Designing an antibody Fv against a bacterial single-stranded DNA-binding protein

A surface made mostly of strands, with charged side chains lying beside aromatic and aliphatic ones, poses a chemical problem: a binder must cover the greasy parts without leaving buried polar groups unpaired. Here that surface belongs to the single-stranded DNA-binding protein of an Actinomycetes bacterium. All structures and outcomes below are predictions from a structural model, plausible but not verified by measurement.

Target sequence: MNGLNQFVLLGNLSRDPEIKYTNEGLAITDLRIAVNKRWRDKDGNENENVDFFNVTAWNRLAENCAGKLKKGDRVIISGRLNHRSFDTKDGKKINIMNIVADVVAPSLEFSLPDLSSENNALSESADSEVRLD

Starting Fv: VH: EVQLVESGGGLVQPGGSLRLSCAASGFTFNLYDMHWVRQAPGKGLEWVAAIRIIDGLTYYADSVKGRFTISADTSKNTAYLQMNSLRAEDTAVYYCSRSESWTVLDVWGQGTLVTVSS VL: DIQMTQSPSSLSASVGDRVTITCRASQDISSYLAWYQQKPGKAPKLLIYSASSLESGVPSRFSGSRSGTDFTLTISSLQPEDFATYYCQQDLYIPFTFGQGTKVEIK

Co-folded model of the target and the binder:
């Protein structure tokens, strides 16, 4: 019986990915993804929040991401949550949850020329703050 | 101000255990990686271990793998190095340092001395 | 593990001299190399990252360069405060190995 473990993010890289290689020779890179959201509160004020996610890429995907992506690039990531637990020697149990990328794709949402008009409120409400930099 | 302060060094017998602490302040702890680097008396620098704070991913030098455990407590902004089965060659000043994306050790603590001797 | 071989092991130079320290990687590490300065009794201090990028607050007399697997730290005009030991570190392959160090002494 198969379960489902899928995690999907759309956002902007908050830093350049850097490639590293483990002791076993596996490529690894971190993708730090900024996910913006905006809302209007009861008083009509515009609010915004940015969540940061760290996504691990491995092997050829890691090398491709580090070689082709830069800070500010907008990407969609499909991956999975990886749960690990282990006991420390002093008897504590540690649980770790990390996101592992299966697919990383550039987003054409804001391709050049700009797909949105200068009067489009949806363009301003999109998760474009990191990209404008 | 960004600061790292190590503690927990001391004299321990071979085969013993010791836990080092690295208290961090002045920056958002969980956005960084923490490293331990050691320097034996009169010798050069040796990288020991690192932890990515946000998700706990760890790596170790072969010389300490299986004996040392790096960990972190984000509620205390503190990284730890648990050292077990200590040997004379583990005698060193132990520095903690931080990085962003596993690279560039831009801030270092003052170091704490560990002496493994009978 | 990647071996980082520094040369020379030590050198003596006068204030105002141009000083060159080299570091050779045992295999290709691209530009994933940093240089650190350590004064006696002190923690190391980052000088150069990514082979040639100068860390904020480091004097412009320090520079780094790469040719293949050979990396060079240059001090264009040695100052009295530059008396220290210098270490290279590769940060591409775990474990992130250091060179053995170069001690710079002022005559």
């Amino acid at each position: 019986m198969n379960g489902l473990n899928q995690f999907v993010l759309l956002g902007n890289l908050s830093r350049d990915p850097e490639i590293k290689y483990t002791n076993e020779g596996l490529a690894i890179t971190d993708l730090r993804i900024a996910v913006n959201k905006r809302w209007r509160d009861k008083d009509g004020n515009e609010n915004e929040n940015v969540d940061f996610f760290n996504v691990t890429a491995w092997n050829r995907l890691a090398e491709n991401c580090a070689g082709k992506l830069k800070k500010g690039d907008r990407v969609i990531i499909s991956g999975r949550l990886n749960h690990r637990s282990f006991d420390t020697k002093d008897g504590k149990k540690i649980n770790i949850m990390n996101i592992v990328a299966d697919v990383v794709a550039p987003s054409l949402e804001f391709s050049l020329p700009d797909l949105s008009s200068e009067n489009n409120a949806l363009s301003e409400s999109a998760d474009s703050e990191v990209r404008l930099d | 101000e960004v600061q790292l302060v190590e503690s927990g060094g001391g004299l321990v017998q071979p085969g013993g255990s010791l836990r080092l602490s690295c208290a961090a302040s002045g920056f958002t702890f969980n956005l960084y990686d923490m490293h331990w680097v050691r320097q034996a008396p009169g010798k050069g620098l040796e990288w020991v271990a690192a932890i990515r704070i946000i998700d706990g991913l760890t790596y170790y030098a072969d010389s300490v793998k299986g004996r040392f455990t790096i960990s972190a407590d984000t509620s205390k902004n503190t990284a730890y190095l648990q050292m077990n089965s200590l040997r004379a060659e583990d005698t060193a000043v132990y520095y903690c340092s931080r990085s962003e994306s596993w690279t560039v050790l831009d801030v270092w603590g003052q170091g704490t001395l560990v002496t493994v001797s009978s | 593990d990647i071996q980082m071989t520094q040369s020379p092991s030590s050198l003596s130079a006068s204030v105002g001299d141009r000083v060159t320290i080299t570091c050779r990687a045992s295999q290709d590490i691209s530009s994933y190399l940093a240089w650190y300065q350590q004064k006696p009794g002190k923690a190391p201090k980052l000088l150069i990252y990514s082979a040639s990028s100068l860390e904020s607050g480091v004097p412009s007399r320090f520079s780094g360069s790469r040719s293949g697997t050979d990396f060079t730290l240059t001090i264009s005009s040695l100052q009295p405060e530059d008396f220290a030991t210098y270490y290279c570190q590769q940060d591409l392959y775990i474990p992130f190995t250091f060179g053995q160090g170069t001690k710079v002494e002022i005559k």

Numbering runs sequentially along each chain rather than by an antibody scheme. At the start, CDR-L1 and CDR-L3 lie along target residues E18 to T22, CDR-H3 meets target R15 and K20, and CDR-H2 reaches target T22, D30, T56 and N98. Each trial edits the parent, meaning the best design so far, and is compared with it.

1. Is E to Q at position 55 of VL likely to strengthen binding? No, it is probably neutral. This CDR-L2 residue has no lasting contact with the target as either acid or amide, so its charge seems to matter little. The parent stays.

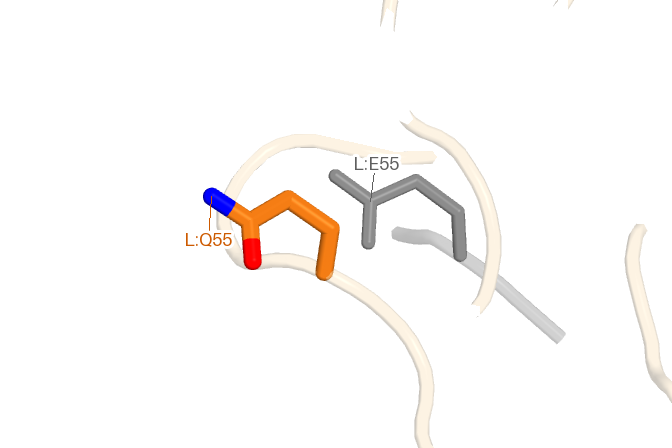
E to Q at VL position 55, with no target residue near enough to draw; close-ups show the old side chain gray, the new one orange and target residues blue. Each close-up shows one of several predicted models, with close polar atoms joined by dashes; only those that persist from model to model count as bonds in the text.

2. In which direction is I to Y at position 54 of VH predicted to shift affinity? Upward; affinity likely rises a great deal. The CDR-H2 isoleucine makes no steady contact, whereas tyrosine lies against target D30 and N54 and hydrogen-bonds to that aspartate. VH R52 loses its salt bridge to target D30, but the like charge of VH D33 is no longer close to it either. The gain plausibly comes from a ring that fills space, a hydroxyl that suits a carboxylate, and reduced repulsion. The edit is carried forward.

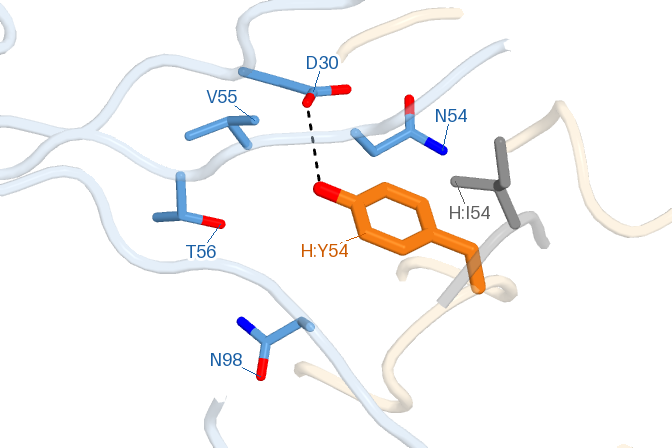
I to Y at VH position 54, with target D30, N54, T56 and N98.

3. Does Y to I at position 93 of VL strengthen binding to the target? No, binding is predicted to get much weaker. The parent's CDR-L3 tyrosine rests against target Y21, and with isoleucine the Fv cannot be placed reliably. A short, branched side chain may be a poor substitute for ring against ring. The edit is dropped.

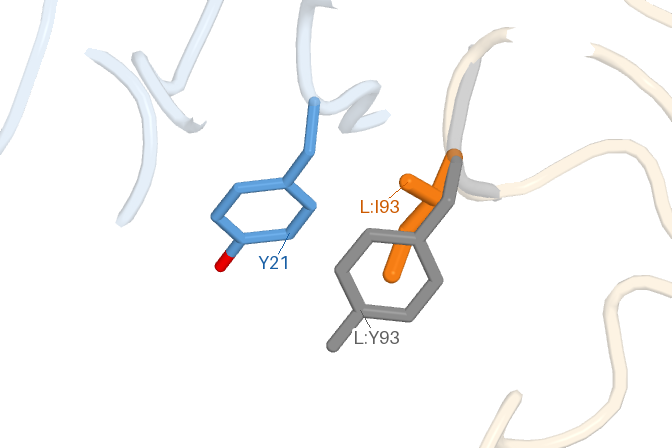
Y to I at VL position 93, laid onto the parent's pose, with target Y21.

4. Is Y to D at position 59 of VH likely to strengthen binding? No, it probably weakens it greatly. This CDR-H2 tyrosine covers target T22, while the variant has no dependable bound arrangement. Lost packing and a new negative charge near target E24 are both possible causes. Tyrosine stays.

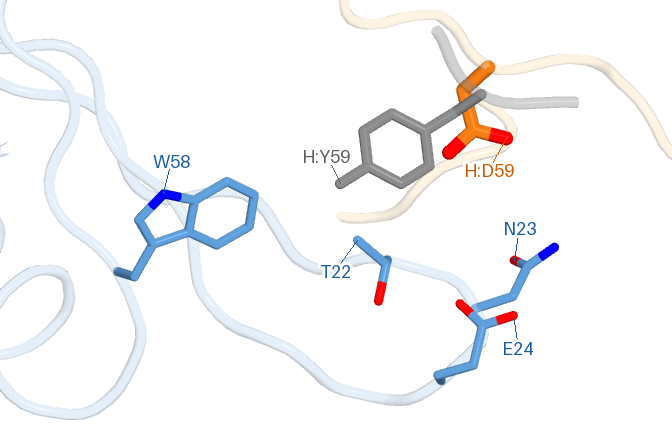
Y to D at VH position 59, with target T22, N23, E24 and W58.

5. Which way should affinity move with Y to P at position 59 of VH and Y to N at position 32 of VL? Downward; it likely drops steeply. Proline gives up the contact with target T22. In CDR-L1, tyrosine packs against target E18 and I19 and hydrogen-bonds to the latter's backbone, but the shorter asparagine only grazes that strand. VH R52 regains its salt bridge and VH Y54 reaches target N98, apparently without compensating. The blame cannot be divided, and neither edit is kept.

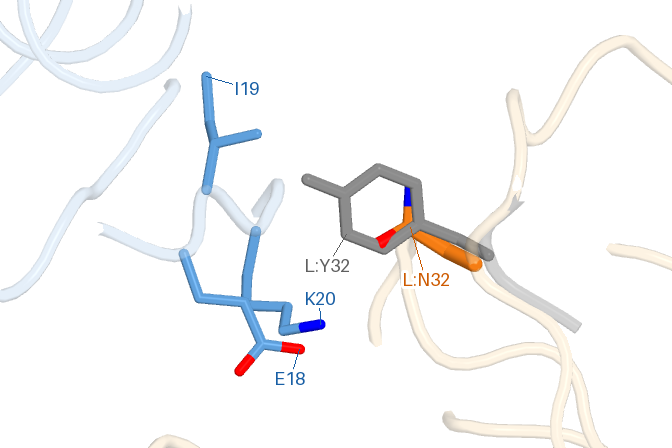
Y to N at VL position 32, with target E18, I19 and K20.

6. Do Y to L at position 54 of VH and Y to F at position 93 of VL strengthen binding? No, predicted binding gets far weaker. The variant's contacts are too uncertain to read. Leucine cannot reproduce the parent's hydrogen bond to target D30, while phenylalanine keeps a ring for target Y21 but lacks the hydroxyl. Either edit could be responsible, and both are discarded.

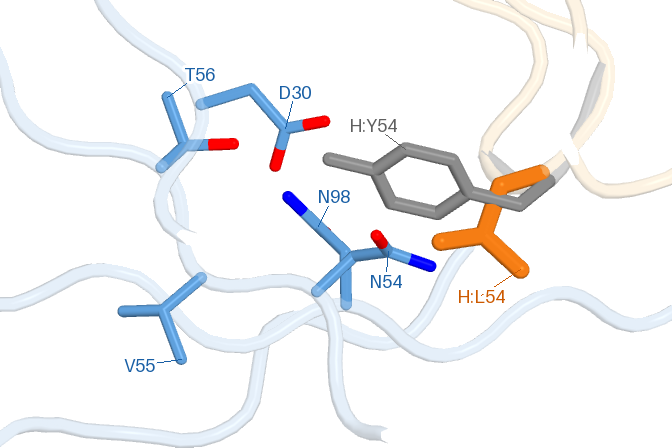
Y to L at VH position 54, laid onto the parent's pose, with target D30, N54 and T56.

7. Are L to S at position 57 of VH and D to N at position 91 of VL likely to strengthen binding? No, together they are probably neutral. The CDR-H2 leucine only brushes target I28 and R84, and serine brushes just the latter. In CDR-L3, asparagine keeps the backbone hydrogen bond to target K20 but loses the salt bridge. Hydrogen bonds from VH S101 to target R15 and from VH T103 to target K20 also go. New contacts may offset these losses: VH R52 meets target I28 and pairs with target D30, which VH S101 now touches too. The parent is unchanged.

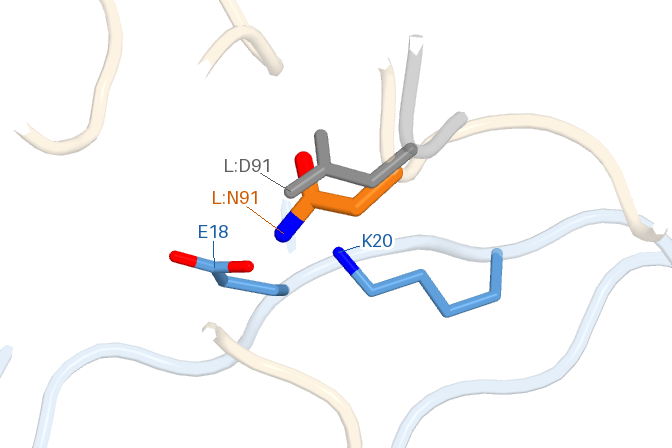
D to N at VL position 91, with target E18 and K20.

8. In which direction is W to E at position 102 of VH predicted to shift affinity? Downward; it likely falls sharply. The CDR-H3 tryptophan spans target K20 and I28. Glutamate hardly reaches the lysine, and VH Y59 comes away from target T22. A complementary charge seems to be no replacement for a broad ring over these carbon-rich side chains. Tryptophan stays.

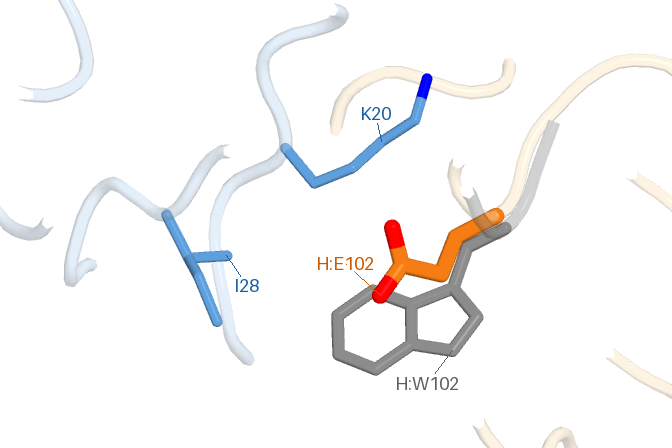
W to E at VH position 102, with target K20 and I28.

9. Does T to V at position 103 of VH strengthen binding? No, it is expected to get much weaker. The CDR-H3 threonine hydrogen-bonds to target K20, and the valine variant finds no convincing fit. Valine has nearly the same shape but offers a methyl in place of the hydroxyl, which may suit the charged lysine poorly. That bond also disappears in trial 7 without net cost, so its loss is probably only part of the explanation. The edit is dropped.

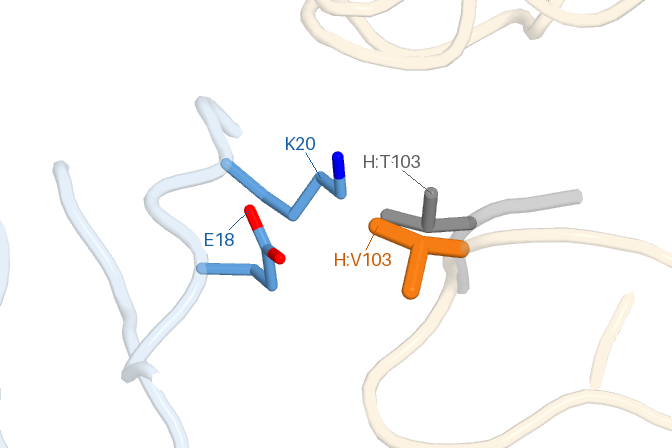
T to V at VH position 103, with target E18 and K20.

10. Is T to F at position 103 of VH likely to strengthen binding? No, it probably weakens it, though less than valine does. Phenylalanine also lacks a hydroxyl for target K20, but it leans on target E18, which may recover part of the loss. Threonine stays.

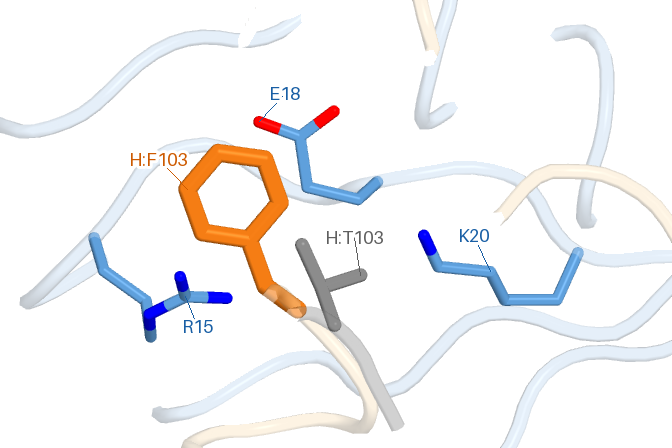
T to F at VH position 103, with target R15, E18 and K20.

11. Which way should affinity move with R to N at position 52 of VH and D to E at position 91 of VL? Downward; it likely drops a long way. The CDR-H2 arginine hydrogen-bonds to target T56, whereas asparagine merely skims target D30. Glutamate keeps the aspartate's charge yet loses both the salt bridge and the backbone hydrogen bond to target K20, perhaps because it is too long. VH T103 also loses its bond to that lysine, and VH Y54 trades its bond to target D30 for bonds to the backbone of target N54 and I99. Neither edit is tested alone, and neither is kept.

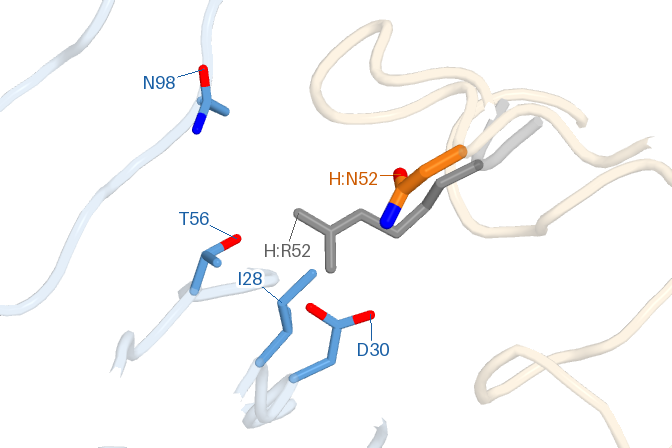
R to N at VH position 52, with target I28, D30, T56 and N98.

12. Does Y to M at position 93 of VL strengthen binding? No, modelled binding gets far weaker. As with isoleucine, no trustworthy placement emerges once the ring beside target Y21 is gone. Both a flexible and a branched nonpolar side chain fail here, suggesting that hydrophobicity alone is not enough. The parent stays.

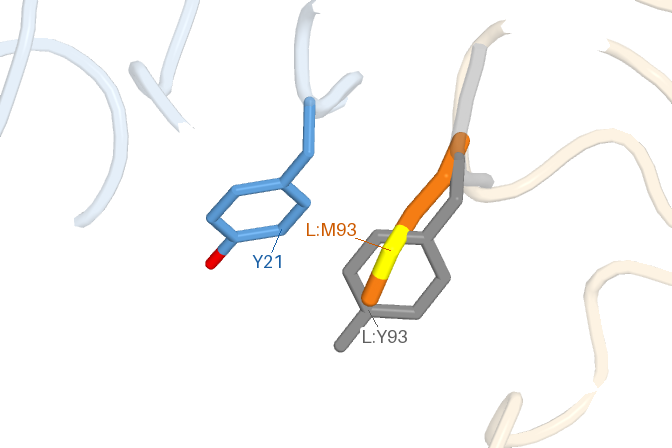
Y to M at VL position 93, laid onto the parent's pose, with target Y21.

13. Are N to P at position 30 and D to L at position 55, both in VH, likely to strengthen binding? Yes, likely. In CDR-H1, proline settles against target F86 and I94, where asparagine has no stable contact. In CDR-H2, leucine loses the aspartate's hydrogen bond to target N98 but still packs there and keeps the backbone bond to target R84. The Fv shifts, bringing VH L31 and Y54 onto target I96. VH Y54 gives up its bond to target D30 and its packing against target N54, while VH R52 swaps its bond to target T56 for a salt bridge with target D30. Better coverage of the hydrophobic patch may explain the gain, though neither edit can be credited alone. Both are carried forward.

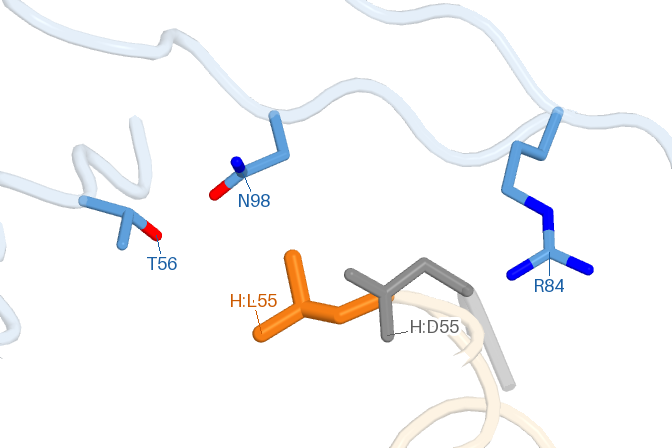
D to L at VH position 55, with the old binder laid onto the new pose beside target T56, R84 and N98.

14. In which direction are T to I at position 28 of VH and S to R at position 30 of VL predicted to shift affinity? Neither; it is likely about unchanged. In CDR-H1, both threonine and isoleucine only graze target I94. In CDR-L1, arginine replaces an unengaged serine and hydrogen-bonds to the backbone of target A66, while VL Y32 gains a bond to the backbone of target P17. These bonds may do little more than replace bonds to water. The edits are not kept.

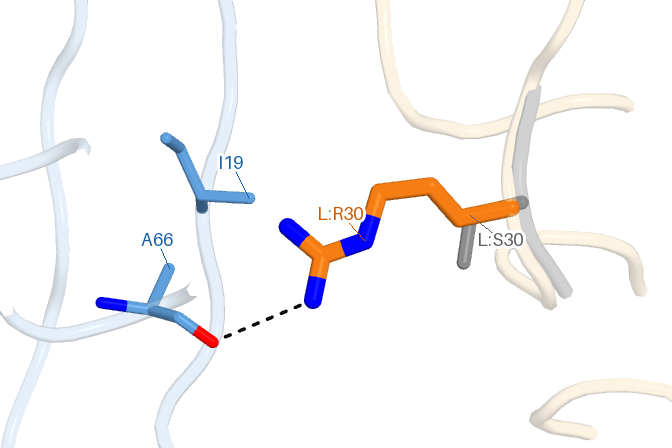
S to R at VL position 30, with target I19 and A66.

15. Does I to V at position 94 of VL strengthen binding? No, predicted binding stays about the same. Either CDR-L3 residue pairs backbone to backbone with target Y21 and sits against target T22 and N23, so isoleucine's extra carbon appears dispensable. The parent stays.

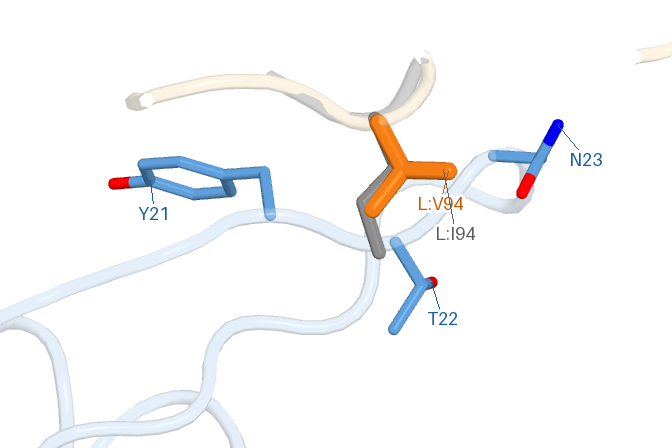
I to V at VL position 94, with target Y21, T22 and N23.

The best design comes from trial 13 and carries three VH edits: N to P at position 30, I to Y at position 54 and D to L at position 55. It is predicted to bind far better than the start, with moderate confidence in the modelled interface.

Final Fv: VH: EVQLVESGGGLVQPGGSLRLSCAASGFTFPLYDMHWVRQAPGKGLEWVAAIRIYLGLTYYADSVKGRFTISADTSKNTAYLQMNSLRAEDTAVYYCSRSESWTVLDVWGQGTLVTVSS VL: DIQMTQSPSSLSASVGDRVTITCRASQDISSYLAWYQQKPGKAPKLLIYSASSLESGVPSRFSGSRSGTDFTLTISSLQPEDFATYYCQQDLYIPFTFGQGTKVEIK

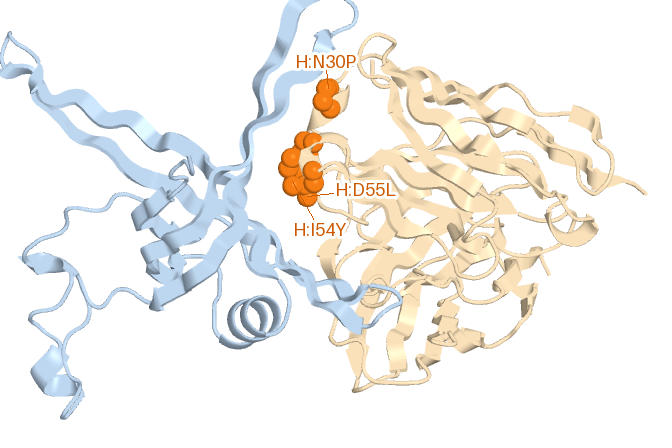
The whole final complex, with the target pale blue, the binder pale orange and side chains that differ from the start as orange spheres.

Along target I19 to N23, the predictions favor CDR-L3 backbone pairing flanked by aromatic rings: VL Y93 on target Y21, VH Y59 on target T22, and VH W102 across target K20 and I28. VL Y32 may belong with them, though it is never changed alone. Beside target K20, they favor a small hydroxyl-bearing residue at VH 103 and aspartate at VL 91, where asparagine is tolerated in one combination. At VL 94, either isoleucine or valine serves.

Toward target F86, I94, I96 and N98, the predictions favor tyrosine at VH 54, along with the pairing of proline at VH 30 and leucine at VH 55, while VH R52 answers the charge of target D30. They disfavor exchanging interface rings for acidic or aliphatic side chains and making VH 103 nonpolar, and they show no clear reward for extra hydrogen bonds at the rim.